The starting design is an antibody Fv that sits across a helix and neighboring strands of its target, a DUF3293 domain-containing protein from Commensalibacter. Every structure and binding outcome here is computed, and none has been measured.

Target: MAGILPPTAKINVAYRQSIYQAGSVVSQIGHYPKGIPRHLNKSILVMLSAYNPGGRLKPLGWNMRMMQKLEQYLYHYEYFTGTGSLKEISEPLFMVNIPVSKAILLARKFRQNAIVVIRSQRRSALVFLA

Starting design: VH: EVQLVQSGAEVKKPGSSVKVSCKASGGTFSDSIISWVRQAPGQGLEWMGAIDAGDGDTNYAQKFQGRVTITADESTSTAYMELSSLRSEDTAVYYCARSIKTPPYLHYWGQGTLVTVSS VL: NFMLTQPHSVSESPGKTVTISCTRSSGGKRTDPIQWYQQRPGSAPTTVIYENNKRASGVPDRFSGSIDSSSNSASLTISGLKTEDEADYYCQSYSYSKLELIFGGGTKLTVL

Predicted starting complex, target first:
């Protein structure tokens, strides 16, 4: 949701209150995900974005170009587009079947605060990037 | 409340150009993407292009590349679509539509502008 | 770029449930968020569903959206069908690779 910043109680609460959707998957941090397609039941899925790096508001067109650049790195993976939403506000993201270590490198390249790790039968986890 | 009011119907000859306006009210104009969508009689919706009112960046559908120009004037909160080298198959209703969220969803639609291209 | 394929027409009786499909024809590995628009005869389109399954303001809860990621498809479902639901329905998604909005071909819903 926001760029690279140290986690705070307010930022952590916002992430935990947000609803993450991509493809048929619906997730909330600390909760079991719903709607994982059967062929992905044994996969590790990561939600990441290029939107508003550093937590700074950017123009809509600029953000869309950053998402376009991120998508280019995802071409060879199975991925889905989606949103992270809190109340009336949503931001786009990708959910990707990708190793977590590679997802962390990509998220840092795009100066994001965190990624969401999703696995079937496990609580969805927030991984802050320092 | 967001509203989009478009300029009136136009009758044009083949080979000429048309410029349709779309005045937005409500919200912050620079926070939006304005799309132009046309619909020929009895046909479906066809996206032509869009402008990001915040940075002026434009994207055009390949079909219209070279013939369409989309602009925006922040001081009047007005977007414009100009289509050149008009042909009879360009006869259509032209809609503007505004996205307030990203990804761009067409949340608000103008009333449409009929452009008739005939000899 | 990909295409969104919809049935050309569907029909159903008042009170019944209808489902309109929207299938991505290429690009195979993902389903972008899908929007659904309603266009009654002689009117501008209006938004019914955005971000796959969220209803626009004022849209009755008998309208719902869903997606099936395994088949790259989305569906608009209208339960308790009413005669005023007779309209054309368009799905829409976007392409980050081209920064374009992509519409389906439209589905004419007839309520018998």
């Amino acid at each position: 949701m926001a760029g690279i910043l140290p986690p705070t109680a307010k930022i952590n609460v916002a992430y935990r209150q947000s609803i993450y959707q991509a493809g048929s998957v619906v997730s909330q941090i600390g909760h079991y995900p719903k709607g994982i397609p059967r062929h992905l039941n044994k996969s590790i899925l990561v939600m990441l974005s290029a939107y508003n790096p550093g937590g700074r508001l950017k123009p809509l067109g600029w953000n869309m170009r950053m998402m376009q650049k991120l998508e280019q790195y995802l071409y060879h993976y199975e991925y889905f587009t989606g949103t992270g939403s809190l109340k009336e506000i949503s931001e786009p993201l990708f959910m990707v079947n990708i190793p977590v270590s590679k997802a962390i490198l990509l998220a840092r390249k795009f100066r994001q605060n965190a990624i969401v790790v999703i696995r079937s039968q496990r609580r969805s986890a927030l991984v802050f990037l320092a | 409340e967001v509203q989009l009011v478009q300029s009136g119907a136009e009758v044009k000859k083949p080979g000429s150009s048309v410029k349709v306006s779309c005045k937005a009210s409500g919200g912050t104009f620079s926070d939006s993407i304005i799309s132009w969508v046309r619909q020929a009689p009895g046909q479906g919706l066809e996206w032509m292009g869009a402008i990001d009112a915040g940075d002026g960046d434009t994207n055009y559908a390949q079909k219209f590349q070279g013939r369409v120009t989309i602009t925006a004037d922040e001081s009047t909160s007005t977007a414009y679509m100009e289509l050149s080298s008009l042909r009879s198959e360009d006869t259509a209703v032209y809609y503007c539509a505004r996205s307030i969220k990203t990804p761009p969803y067409l949340h608000y639609w103008g009333q449409g502008t009929l452009v008739t291209v005939s000899s | 770029n990909f295409m969104l394929t919809q049935p050309h027409s569907v029909s159903e009786s008042p009170g019944k449930t209808v489902t309109i499909s929207c299938t991505r024809s290429s690009g195979g590995k993902r389903t972008d968020p899908i929007q659904w628009y309603q266009q009654r005869p002689g009117s501008a389109p209006t938004t019914v569903i955005y971000e796959n399954n969220k209803r626009a303001s004022g849209v009755p809860d008998r309208f719902s959206g869903s997606i099936d990621s395994s088949s790259n498809s989305a569906s608009l479902t209208i339960s308790g069908l009413k005669t005023e639901d007779e309209a054309d329905y368009y799905c829409q998604s976007y392409s980050y690779s081209k920064l374009e909005l992509i519409f389906g071909g439209g589905t004419k819903l007839t309520v018998l």

Binder residues are marked HC (heavy chain) or LC (light chain) and numbered sequentially along each chain; unmarked residues are the target's. LC CDR1 lies along the strand around Thr81, LC CDR3 meets the helix at Met64 and Gln68, and the HC reaches Leu60 and Pro92. Each trial mutates the parent, the best design so far.

## Trial 1: Basic residues

What do HC K101Q, LC K29H and LC R30V do?

Prediction: The variant is a poorer predicted binder and is dropped. In the parent, HC Lys101 grazes Ser90, LC Lys29 rests against Glu78, and LC Arg30 forms a salt bridge with Glu71. The variant cannot be placed reliably, so losing that charge pair is only a possible cause.

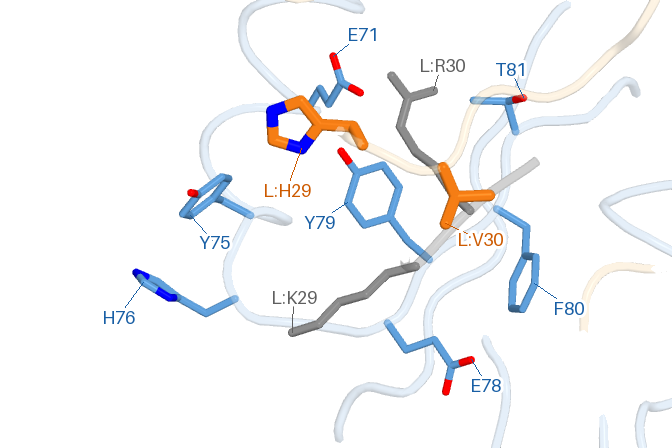
LC K29H and R30V near Glu71, Glu78 and Tyr79, overlaid on the parent's pose, with old side chains gray, new ones orange and target residues blue. Only one of the repeated predictions is pictured each time, with dashes for its possible hydrogen bonds; only those that persist from model to model count as bonds in the text.

## Trial 2: Both CDR3 loops

How do HC T102E and LC L99F fare?

Prediction: The calculation strongly disfavors them, and the parent stays. HC Thr102 hydrogen-bonds to Tyr51, and LC Leu99 lies against Met64 and Gln68. Larger replacements may crowd these sites, but no dependable pose emerges.

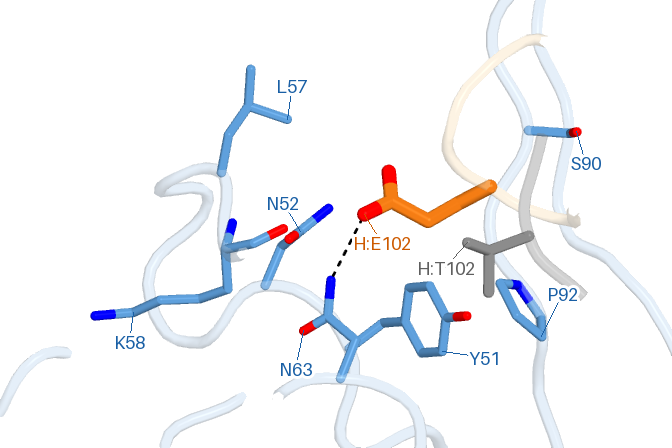
HC T102E near Tyr51, Ser90 and Pro92.

## Trial 3: Three loops

What follows from HC P104T, LC E51T and LC Y96F?

Prediction: They are predicted to improve binding greatly, giving a new parent. LC Phe96 keeps tyrosine's contacts with Met64, Met67, Thr81 and Phe94, a largely nonpolar patch that may prefer a ring without a hydroxyl. HC 104 still only brushes Met64, and LC Thr51 gives up a hydrogen bond to Ser90. Nearby, HC Pro103 gains Leu60 and LC Tyr94 gains Met64. No single mutation can be credited.

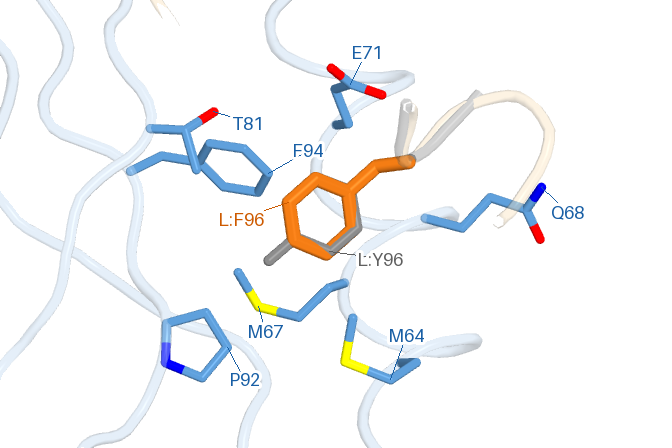
LC Y96F among Met64, Met67, Thr81 and Phe94.

## Trial 4: LC CDR2 and CDR3

What about LC K54N with LC F96L?

Prediction: This is a much poorer predicted binder and is set aside. LC Lys54 has no steady contact in the parent, so suspicion falls on losing the LC Phe96 ring, though the variant's placement is too uncertain to tell.

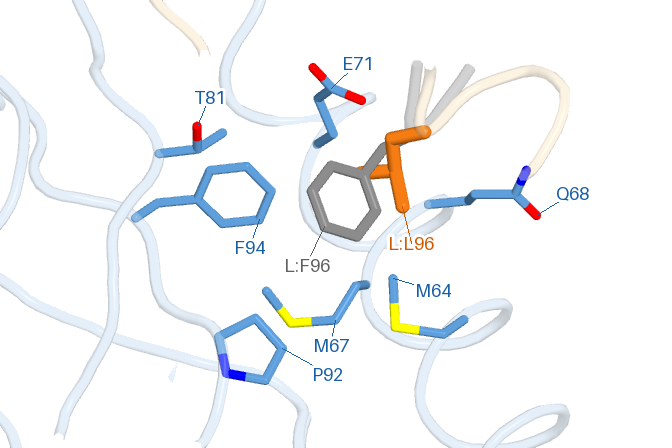
LC F96L among Met64, Met67 and Phe94.

## Trial 5: HC aromatics

How does binding respond to HC I33Y and HC T104F?

Prediction: They are predicted to impair it severely and are not kept. HC Tyr33 retains the Leu60 contact, while HC Phe104 goes beyond threonine's light touch to meet Met64, Thr83 and Pro92. LC Ser97 loses a backbone hydrogen bond to Glu71, but the contacts do not explain so large a setback.

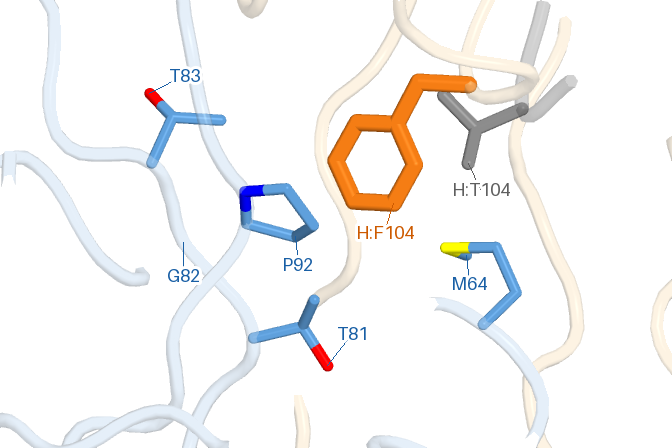
HC T104F beside Met64, Thr83 and Pro92.

## Trial 6: Proline to glutamine

What does LC P33Q do alone?

Prediction: It gives a better predicted binder, which becomes the parent. Proline simply rests on Thr81. Glutamine hydrogen-bonds to Gln21 and Thr83 and adds a backbone hydrogen bond to Thr81, although LC Asp32 lets go of that residue. A neutral amide, with the backbone NH that proline lacks, plausibly suits these polar strands.

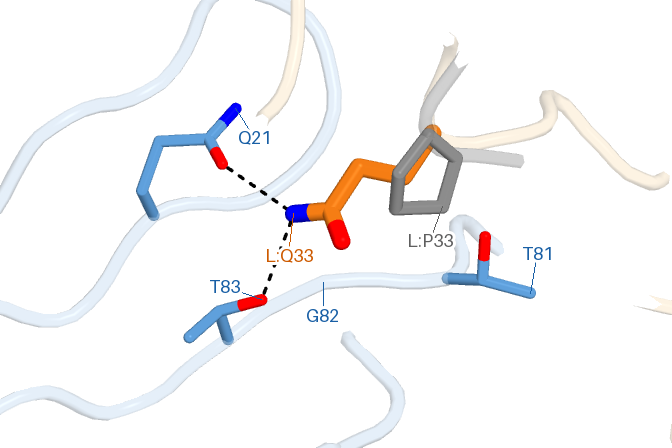
LC P33Q with Gln21, Thr81, Gly82 and Thr83.

## Trial 7: Methionine and asparagine

What happens with HC D52M and LC Q33N?

Prediction: Computed binding is about the same, so the parent stays. HC Met52 settles against Leu60 and Gly61, where aspartate hardly reaches. The shorter LC Asn33 keeps the Gln21 and Thr81 bonds but misses Thr83. These effects may be small or may cancel.

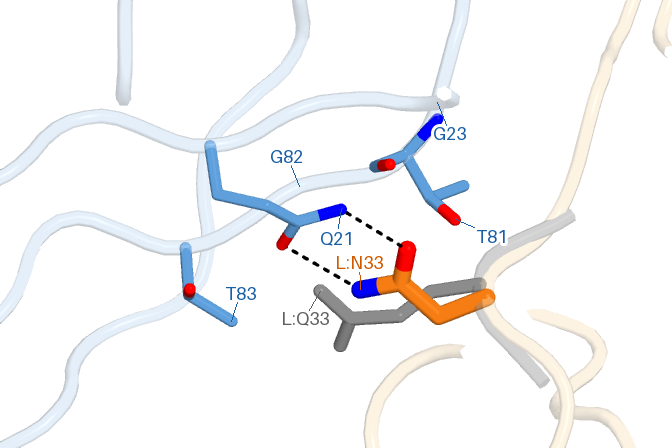
LC Q33N with Gln21, Thr81 and Thr83.

## Trial 8: Both CDR1 loops

How do HC I33V and LC K29R compare with the parent?

Prediction: The calculation has no clear preference, and neither is kept. HC Val33 draws back from Leu60. LC Arg29 preserves lysine's hydrogen bonds to the His76 and Tyr79 backbones, which may explain the tolerance.

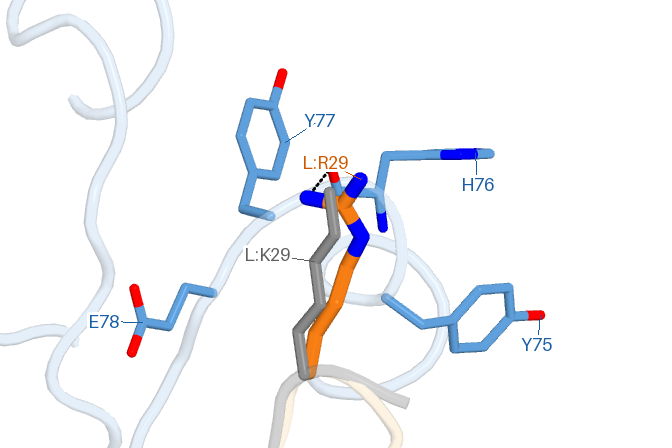
LC K29R beside His76, Tyr77 and Glu78.

## Trial 9: Aliphatic side chains

What comes of HC K101L, LC Q33L and LC F96I?

Prediction: They are predicted to impair binding greatly and are discarded. HC Leu101 loosens lysine's contact with Ile89. LC Leu33 cannot make glutamine's side-chain hydrogen bonds, and LC Ile96 loses the ring's contacts with Met64, Thr81 and Pro92. Any of these could contribute.

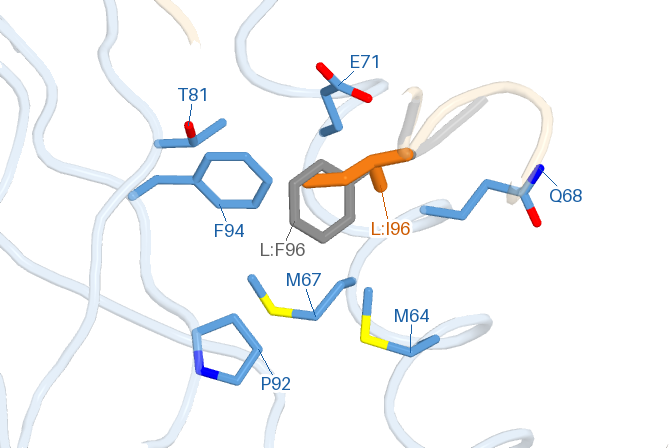
LC F96I among Met64, Met67, Pro92 and Phe94.

## Trial 10: HC CDR3 and LC CDR2

What if HC P103L accompanies the reversion LC T51E?

Prediction: The calculation favors the pair, and both enter the parent. HC Leu103 covers Leu60 and Met64, as proline does. LC Glu51 regains its Thr83 contact and Ser90 hydrogen bond, probably through its longer reach. Elsewhere, HC Asp57 forms a salt bridge with Arg65 and LC Lys54 bonds to Ser85, while LC Gln33 releases Thr83. The two mutations' shares cannot be separated.

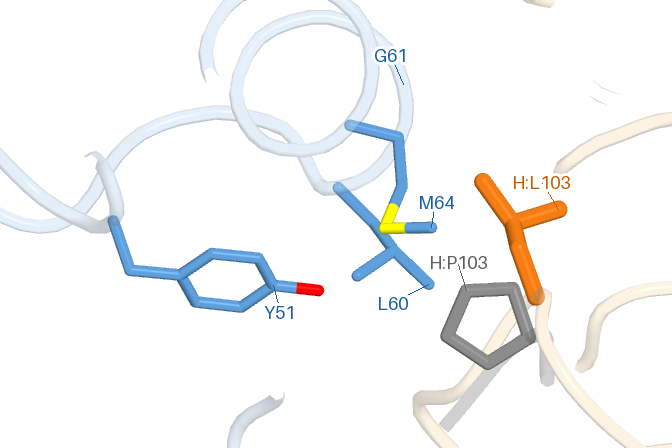
HC P103L beside Leu60, Gly61 and Met64.

## Trial 11: A methyl and a hydroxyl

What is the effect of LC T31S and LC Y94F?

Prediction: Modelled binding is essentially unchanged, and the parent remains. LC Ser31 keeps the backbone pairing with Tyr79 and Thr81, and LC Phe94 still meets Met64. Neither deleted group seems essential, although LC Gln33 loses its backbone bond.

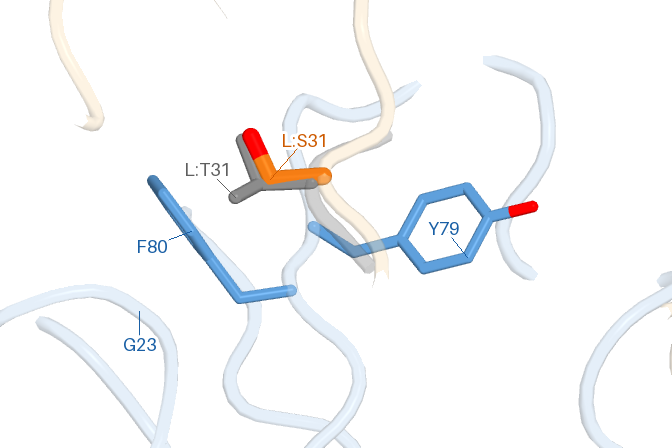
LC T31S near Gly23, Tyr79 and Phe80.

## Trial 12: LC charges

How do LC D32H, LC Q33R and LC E51H fare?

Prediction: They make a far poorer predicted binder and are dropped. The parent's residues face Thr81, Thr83 and Ser90. Removing two acids and adding a bulky cation may upset that fit, but there is no trustworthy pose to check.

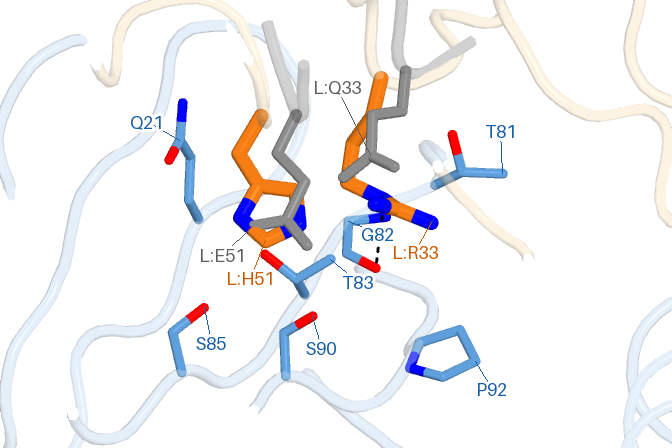
LC Q33R and E51H near Thr81, Thr83 and Ser90.

## Trial 13: LC CDR1 and CDR2

What do LC R30S, LC T31M and LC E51T bring?

Prediction: The calculation disfavors them, so the parent stands. LC Ser30 loses the Glu71 salt bridge, LC Met31 the backbone pairing with Tyr79 and Thr81, and LC Thr51 the Ser90 bond. Since LC Thr51 also appears in the favored trial 3, the CDR1 changes are the likelier cause.

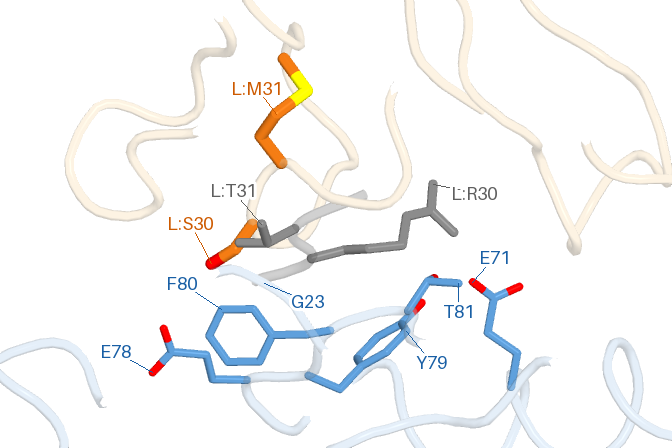
LC R30S and T31M near Glu71, Tyr79, Phe80 and Thr81.

## Trial 14: Loop and framework

What results from HC L103T with LC Y50R?

Prediction: Computed binding stays about level, and neither is adopted. HC Thr103 keeps Leu60 but loses Met64. In the framework, LC Arg50 forms a salt bridge with Glu88, whereas tyrosine has no lasting contact. Gain and loss may offset each other.

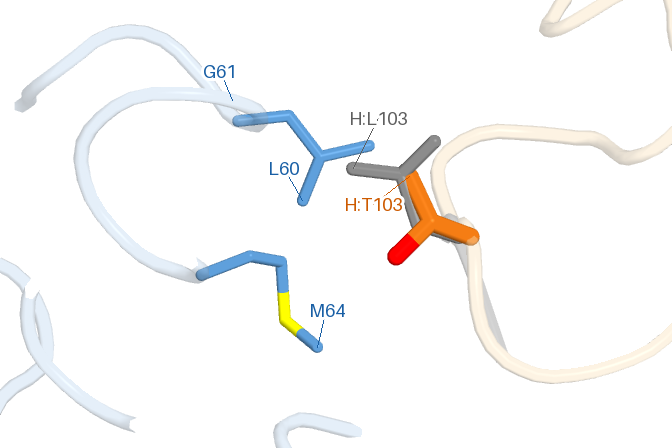
HC L103T beside Leu60, Gly61 and Met64.

## What the target wants

The best design comes from trial 10 and is a far better predicted binder than the start. It carries HC P103L, HC P104T, LC P33Q and LC Y96F.

Final design: VH: EVQLVQSGAEVKKPGSSVKVSCKASGGTFSDSIISWVRQAPGQGLEWMGAIDAGDGDTNYAQKFQGRVTITADESTSTAYMELSSLRSEDTAVYYCARSIKTLTYLHYWGQGTLVTVSS VL: NFMLTQPHSVSESPGKTVTISCTRSSGGKRTDQIQWYQQRPGSAPTTVIYENNKRASGVPDRFSGSIDSSSNSASLTISGLKTEDEADYYCQSYSFSKLELIFGGGTKLTVL

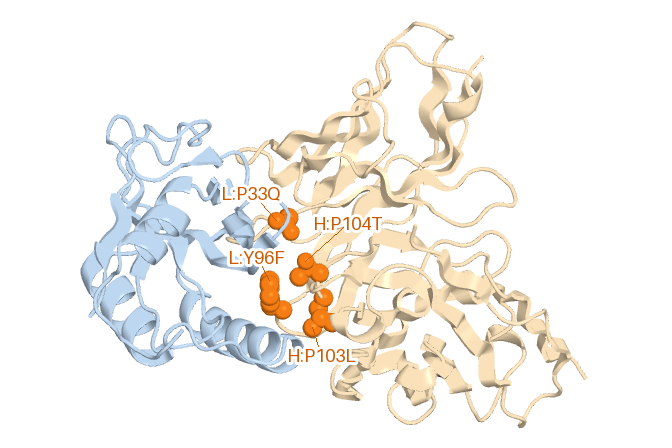
The final complex, with the target pale blue, the binder pale orange and side chains that differ from the start as orange spheres.

The predictions favor nonpolar cover for the helix: phenylalanine at LC 96 against Met64, Met67 and the neighboring strand's Phe94, supported by LC Tyr94 and LC Leu99 on Met64, and by HC Ile33 and HC Leu103 on Leu60.

Along the strands, they favor hydrogen bonding. LC 29 (lysine or arginine) and LC 31 (threonine or serine) pair with the target's backbone, and LC Glu51 reaches Ser90. LC 33 suits a neutral amide, with glutamine the only gain isolated to one mutation. Salt bridges from LC Arg30 to Glu71 and HC Asp57 to Arg65 complete the interface.

The calculations disfavor variants that put an aliphatic residue at LC 96, remove LC Arg30, shift the strand-facing LC 32, 33 and 51 toward positive charge, or add bulk at HC 33 and 104 or at HC 102 and LC 99. Each of these cautions rests on combined mutations.